Side-chain edits in a minibinder against a molybdopterin synthase subunit

The target was the molybdopterin synthase sulfur carrier subunit from Hypocreales.

Target sequence: MRGDQRKSSKFPSSTSNNFLSTTQSSPNFLEFSRHLASTMSSVPKPPTGHFNVLYFASASSFTGKDYEALPATMPLNKLFAELESKYPGMKAKILDSCLVTVNLDYVDSPSEEGASDTVIQEADEVAIIPPVSSG

Starting binder sequence: ENVRPLPIVLKEGDETLRILLVKKDGRLFGIVKYERDGESIALSINYSILFYIMSYFRKNHIEIYYEVIKLLQ

All structures and outcomes described here were predicted by computation, and none was measured.

The first mutant carried p.Lys11Asn in strand 1 of the binder, where the lysine made a backbone hydrogen bond to target Thr22. The edit was expected to leave the strength of the complex about unchanged, so the starting sequence remained the working design. Asn11 bonded backbone to backbone with target Gln24 instead. A contact made through the main chain probably depended little on the side chain.

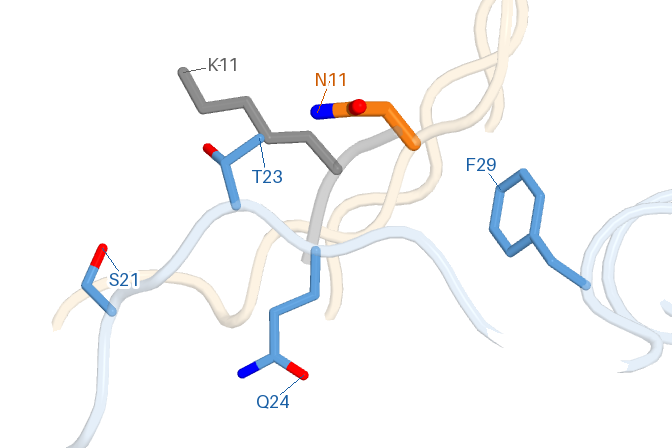
The p.Lys11Asn edit is shown with the old side chain in gray, the new one in orange, and target Ser21, Thr23, Gln24 and Phe29 in blue. In every panel, a dashed line is a polar contact in that particular model; the description keeps to bonds found in a majority of the models.

In helix 1, p.Ile53Pro replaced an isoleucine that rested against target Phe32. This mutant was predicted to bind far more weakly than the working design. Pro53 still touched Phe32, but the binder shifted, losing contacts with target Leu36 and Ala37 and a backbone hydrogen bond to target Ser133. Proline lacks the amide hydrogen that a helix needs, so distortion of helix 1 was the likely cause.

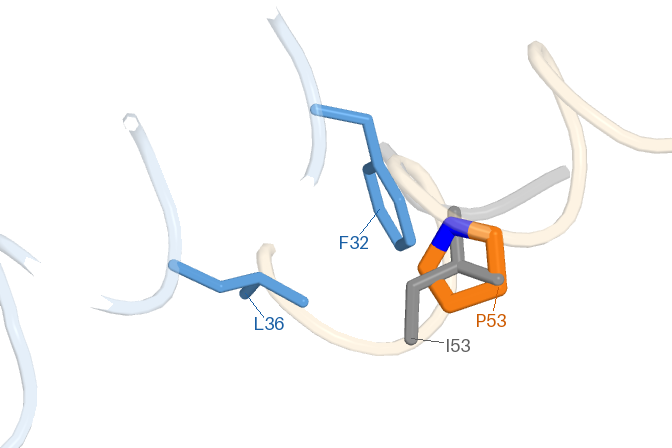
The p.Ile53Pro edit is shown beside target Phe32 and Leu36.

The neighboring edit, p.Tyr52Gln, removed a ring that lay against target Phe32, His35 and Leu36. Predicted binding held steady, and the edit was not kept. Gln52 formed a hydrogen bond to His35, while binder Arg4 gained a hydrogen bond to the backbone of target Tyr106 and a salt bridge with target Asp108. These polar contacts may have offset the lost packing.

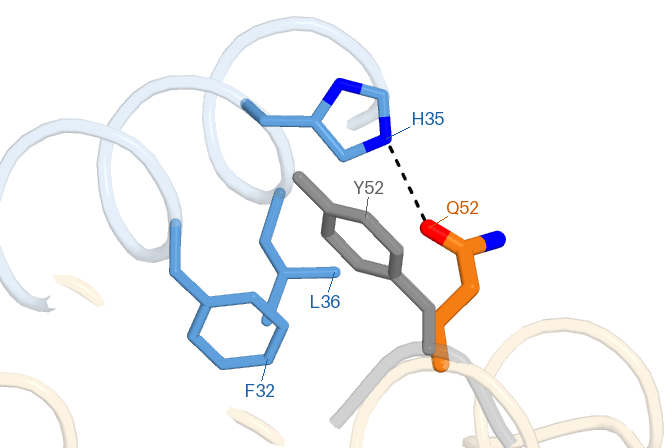
Target Phe32, His35 and Leu36 are drawn around p.Tyr52Gln.

The edit p.Tyr47Ala shortened a helix 1 residue that touched target Val132, Ser133 and Ser134 and shared a backbone hydrogen bond with Ser133. When binding was modelled, the result was parity with the working design. Ala47 only grazed Val132 and Ser133, while binder Glu12 gained contact with target Ser25 and binder Glu15 with target Phe29. The ring's hold on the target's tail appeared dispensable.

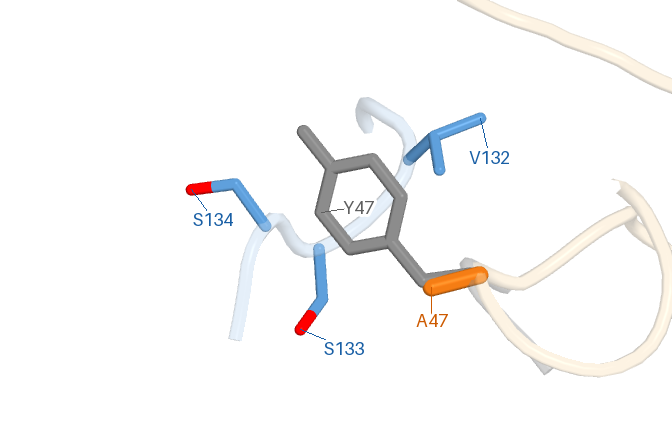
The p.Tyr47Ala edit appears with target Val132, Ser133 and Ser134.

In helix 2, p.Glu67Trp put a large aromatic group in place of a glutamate with no consistent target contact. The complex was expected to be about as strong as before. Trp67 reached target Phe19, but binder Tyr47 lost its backbone bond to target Ser133. Phe19 lay in a loop that may be mobile, which could explain why covering it brought no net benefit.

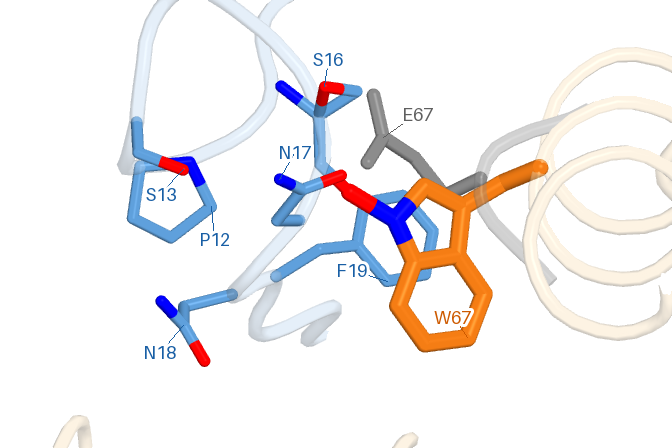
The p.Glu67Trp edit is shown with target residues including Ser16, Asn17, Asn18 and Phe19.

The edit p.Phe29Met changed a strand 3 residue of the binder that nestled among target Cys98, Leu99, Ile129, Pro130 and Pro131. The mutant was predicted to bind on par with the working design, which stayed as it was. Met29 retained Cys98, Leu99 and Pro131, and binder Arg4 and Val22 gained contacts with target Tyr106. Flexible, nonpolar methionine could presumably fill enough of the space left by the ring.

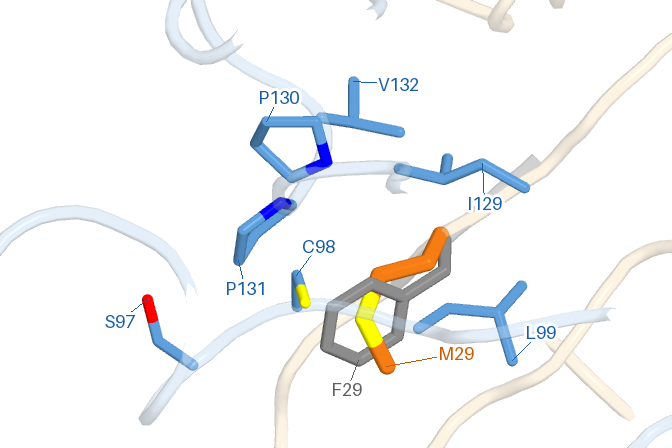
The p.Phe29Met edit is shown among target Ser97 to Leu99 and Ile129 to Val132.

The double mutant p.Ala42Gly + p.Ser44Ala altered strand 4 residues that both touched target Phe56. Predicted binding deteriorated relative to the working design. Ala44 still met Phe56, whereas Gly42 lost it and only brushed target Met40 and Leu104. Glycine may have both removed useful packing and loosened the strand, although loss of the serine hydroxyl could also have contributed, since neither edit was tried alone.

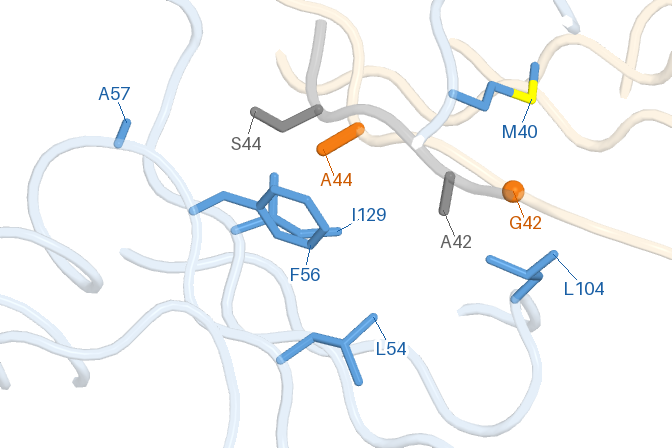
The p.Ala42Gly + p.Ser44Ala edits appear with target residues including Met40, Phe56 and Leu104.

Back in helix 1, p.Tyr56Thr replaced a ring in contact with target Asn28, Phe29 and Phe32. The computed comparison of binding showed neither a clear gain nor a clear loss. Thr56 kept only target Phe29, and binder Leu17 lost touch with target Phe32 and Ser33. The thinner packing did not explain the even result, which suggested that this patch had contacts to spare.

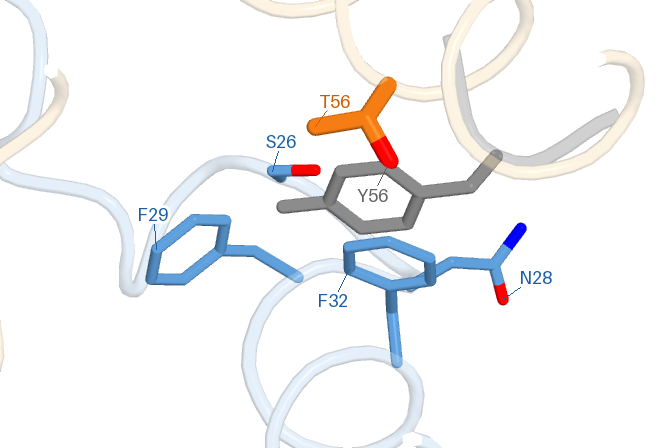
Target Ser26, Asn28, Phe29 and Phe32 are drawn around p.Tyr56Thr.

In strand 3, p.Ile31Leu moved the branch point of a side chain that sat against target Phe56, Leu104 and Ile129. The edit was expected to make little difference to the complex, and isoleucine was retained. Leu31 met the same partners, although binder Tyr47 lost its backbone bond to target Ser133. This hydrophobic patch seemed to accept either shape of an equally large side chain.

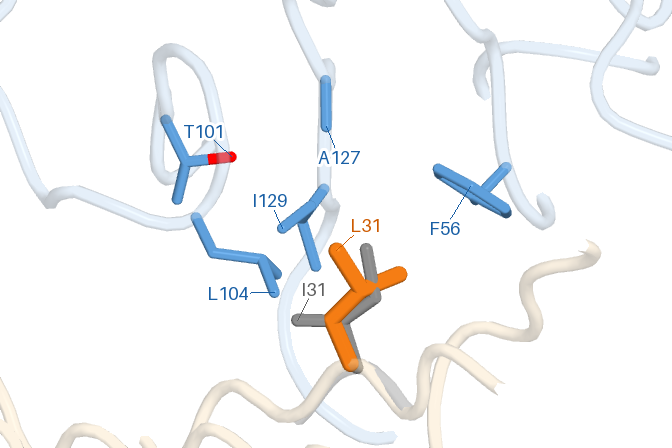
The p.Ile31Leu edit is shown with target Phe56, Thr101, Leu104, Ala127 and Ile129.

The edit p.Phe29Ile returned to the binder ring that spanned target Cys98, Leu99 and Ile129 to Pro131. Far weaker binding than that of the working design was predicted. Ile29 reached only Ile129 and Pro131. Elsewhere, the salt bridge from binder Glu15 to target Arg34 disappeared, and strand 1 took up contacts with target Phe19 and Leu20. Because methionine had been tolerated, the likely requirement was reach toward Cys98 and Leu99, which the shorter, beta-branched isoleucine lacked.

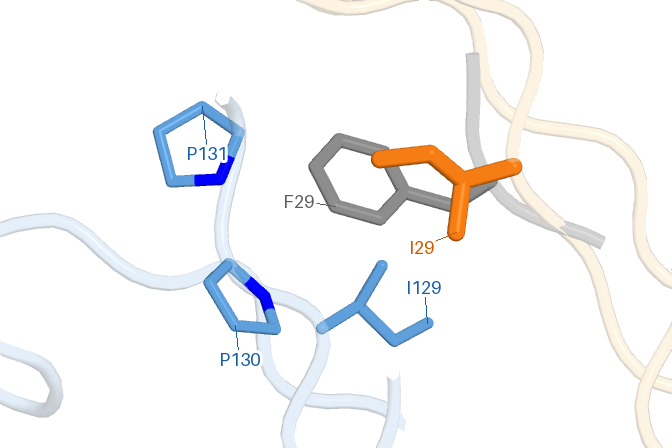
The p.Phe29Ile edit appears with target Ile129, Pro130 and Pro131, with the old binder superimposed on the new pose.

The next mutant combined p.Arg36Lys + p.Ile45Ala. Binder Arg36, in strand 3, lay near the like charge of target Arg34, and binder Ile45, in a loop, scarcely reached target Val132. Predicted binding improved, and this mutant became the working design. Lys36 remained close to Arg34, while Ala45 met target Phe56 in a shifted pose. Binder Ser40 gained a hydrogen bond to target Glu125 and binder Val3 reached target Tyr106, though some other contacts were lost. The smaller loop residue may have let the binder settle differently, but the effects of the two edits could not be separated.

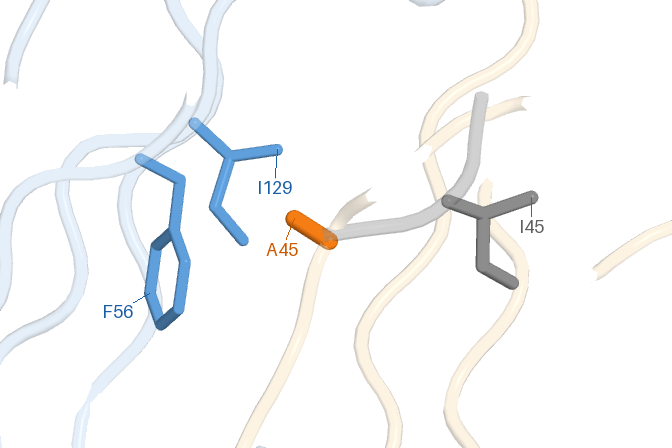
The p.Ile45Ala edit is shown with target Phe56 and Ile129.

On this new background, p.Ile31Val trimmed the strand 3 isoleucine that contacted target Phe56, Leu104 and Ile129. Modelling of binding showed a loss relative to the working design. Val31 held Leu104 and Ile129 but fell short of Phe56. Leucine had earlier preserved that contact without penalty, so the position probably needed enough length to span the whole patch.

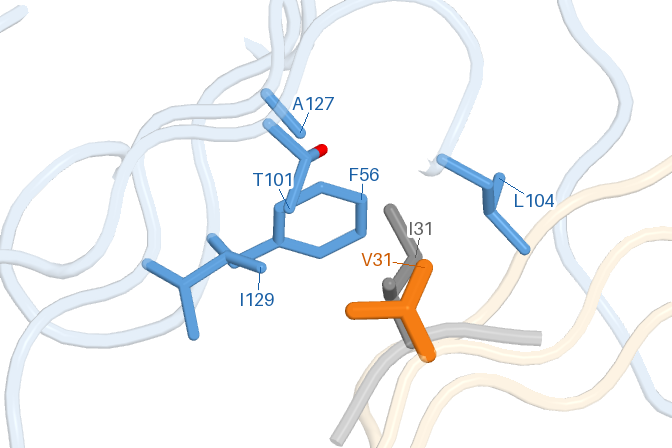
Target Phe56, Thr101, Leu104, Ala127 and Ile129 are drawn around p.Ile31Val.

The edit p.Ile41Val made the same truncation in strand 4, where the isoleucine now shared a backbone hydrogen bond with target Val43. It was expected to leave the complex about as stable, and it was not carried forward. Val41 instead lay against target Ala37, Met40, Ser41 and Ser42, and binder Ser40 lost its bond to target Glu125. The strand seemed to have exchanged one arrangement for another of similar worth.

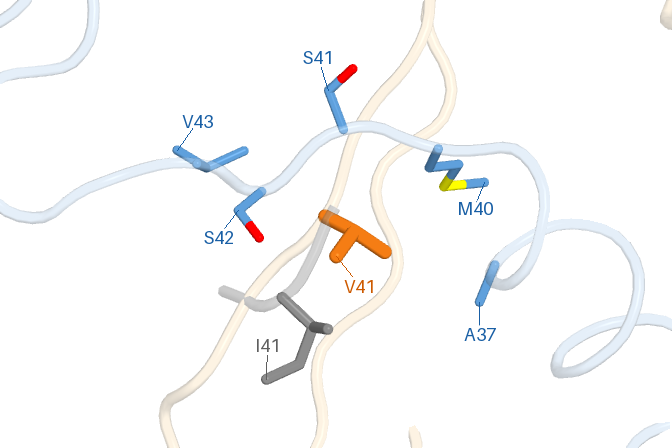
The p.Ile41Val edit appears with target Ala37 and Met40 to Val43.

In helix 1, p.Tyr56Pro replaced a tyrosine that now hydrogen-bonded to target Ser26 and touched target Phe29 and Phe32. The mutant was predicted to bind much more weakly than the working design. Pro56 made no lasting target contact, the pose moved, and binder Leu10 and Glu12 parted from target Phe29 and Leu30, respectively. Since threonine had been tolerated here, disruption of the helix was a likelier cause than loss of the ring.

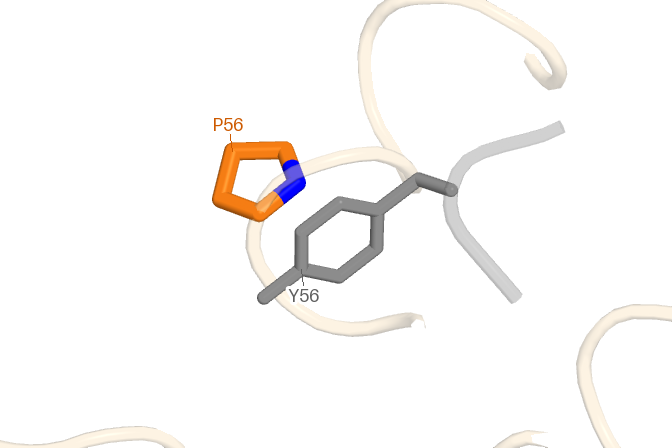
The p.Tyr56Pro edit is shown with the old binder superimposed on the new pose and no target residue near enough to draw.

In strand 2, p.Leu20Arg introduced a charge at a leucine that only skimmed target Thr101, Leu104, Asp105 and Tyr106. Computed binding declined against the working design. Arg20 nevertheless leaned on Leu104 and made a backbone hydrogen bond to Tyr106, while binder Ser40 lost its bond to target Glu125. The cost of shielding a charge from water beside a nonpolar patch may have outweighed the added contacts.

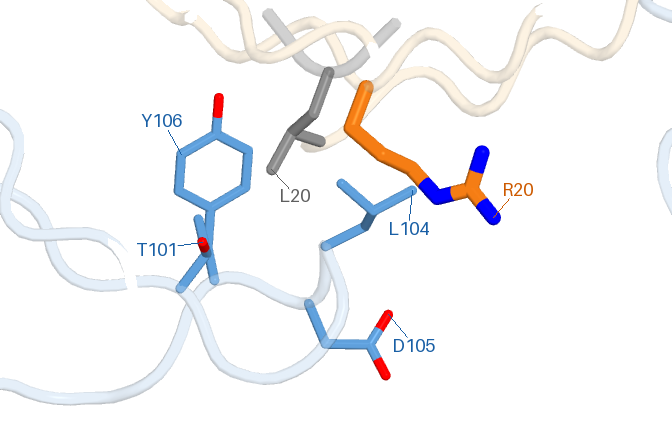
Target Thr101, Leu104, Asp105 and Tyr106 are drawn around p.Leu20Arg.

The edit p.Ile41Lys revisited the strand 4 residue whose backbone paired with target Val43. When binding was computed, the result was a gain, and the edit joined the working design. Lys41 lay along target Ala37, Met40 and Ser41, and binder Leu17 and Arg18 regained target Ser33 and Leu104, respectively. Lysine can pack with its methylene groups while leaving its charge in water, which may have suited this site. Valine had made similar contacts without benefit, however, so packing alone did not explain the gain.

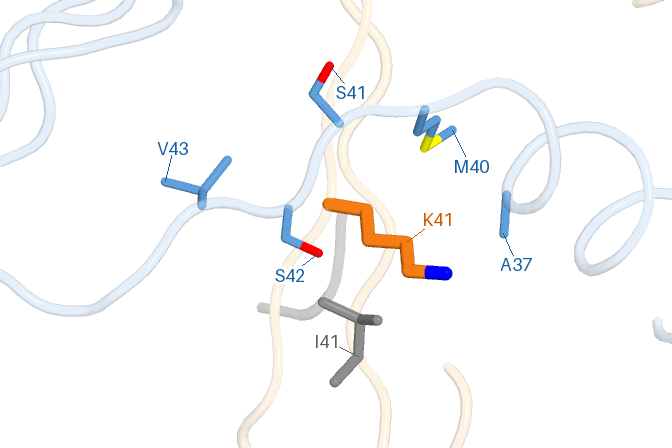
The p.Ile41Lys edit is shown with target Ala37 and Met40 to Val43.

In strand 1, p.Pro5Glu replaced a proline that had touched target Tyr106 at the start but no longer had a regular partner. The edit was expected to strengthen the complex and was carried forward. Glu5 and binder Val3 both met Tyr106, although binder Arg4 lost its hydrogen bond there and binder Arg27 left target Ser97 and Pro131. Proline fits poorly in most strands, so a more regular backbone may have mattered as much as the glutamate itself.

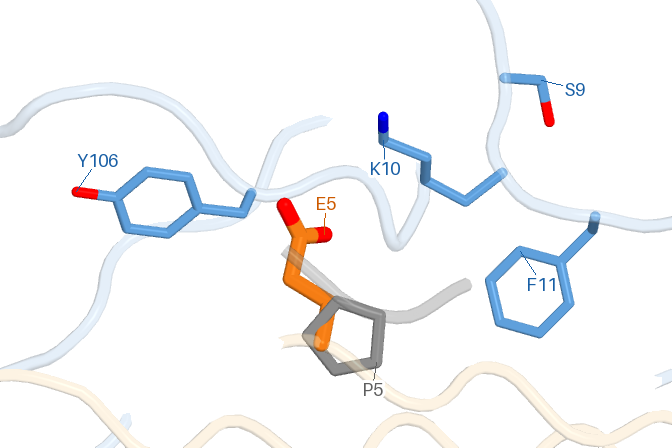
The p.Pro5Glu edit appears with target Ser9, Lys10, Phe11 and Tyr106.

The edit p.Leu43Ile reshaped a strand 4 side chain that rested on target Met40. Its predicted binding was on par with that of the working design, so leucine stayed. Ile43 kept Met40 and added target Thr39, while binder Ile49 lost target Leu36. These small changes in packing apparently balanced.

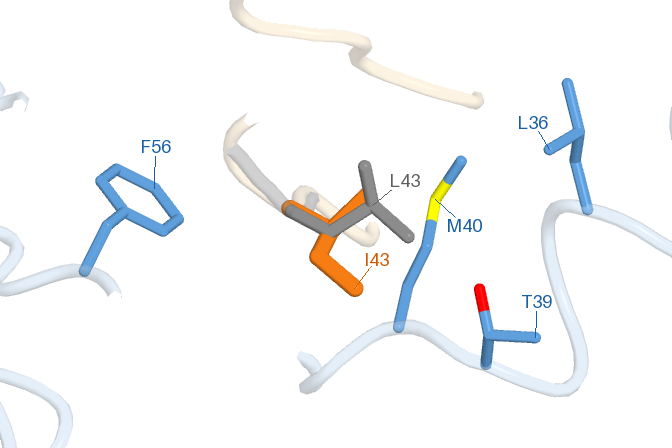
Target Leu36, Thr39, Met40 and Phe56 are drawn around p.Leu43Ile.

The best design of the series carried p.Pro5Glu + p.Arg36Lys + p.Ile41Lys + p.Ile45Ala. It was predicted to bind far better than the starting design, and its interface was modelled with confidence.

Final binder sequence: ENVRELPIVLKEGDETLRILLVKKDGRLFGIVKYEKDGESKALSANYSILFYIMSYFRKNHIEIYYEVIKLLQ

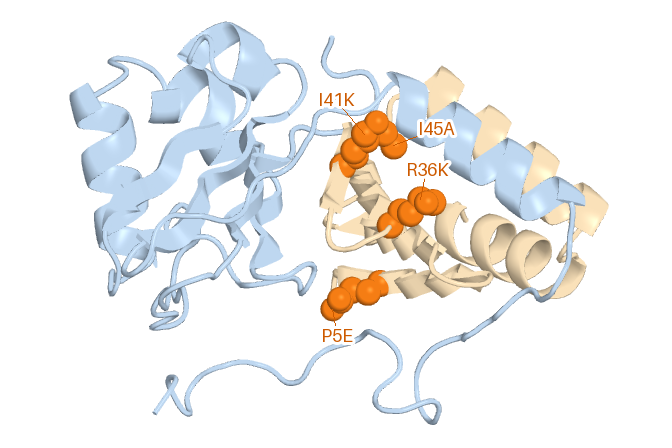
The whole final complex is shown with the target in pale blue, the binder in pale orange, and the side chains that differ from the start as orange spheres.

Overall, the predictions favored a binder whose strands covered the target's nonpolar surface with side chains of sufficient reach. Binder position 29 did best with phenylalanine or methionine extending to target Cys98 and Leu99, and position 31 with isoleucine or leucine extending to target Phe56. Binder Ala42 and Ser44, also against Phe56, were best kept as a pair. Around this core, the models preferred Lys41 beside target Ala37 and Met40, Glu5 beside target Tyr106, and Lys36 together with Ala45.

Helix 1 of the binder covered target Phe29, Phe32 and Leu36, and its intact backbone appeared to matter more than any single tyrosine at position 47, 52 or 56. The predictions argued against proline in that helix, shorter beta-branched residues at binder positions 29 and 31, the pairing of Gly42 with Ala44, and arginine at position 20 beside target Leu104.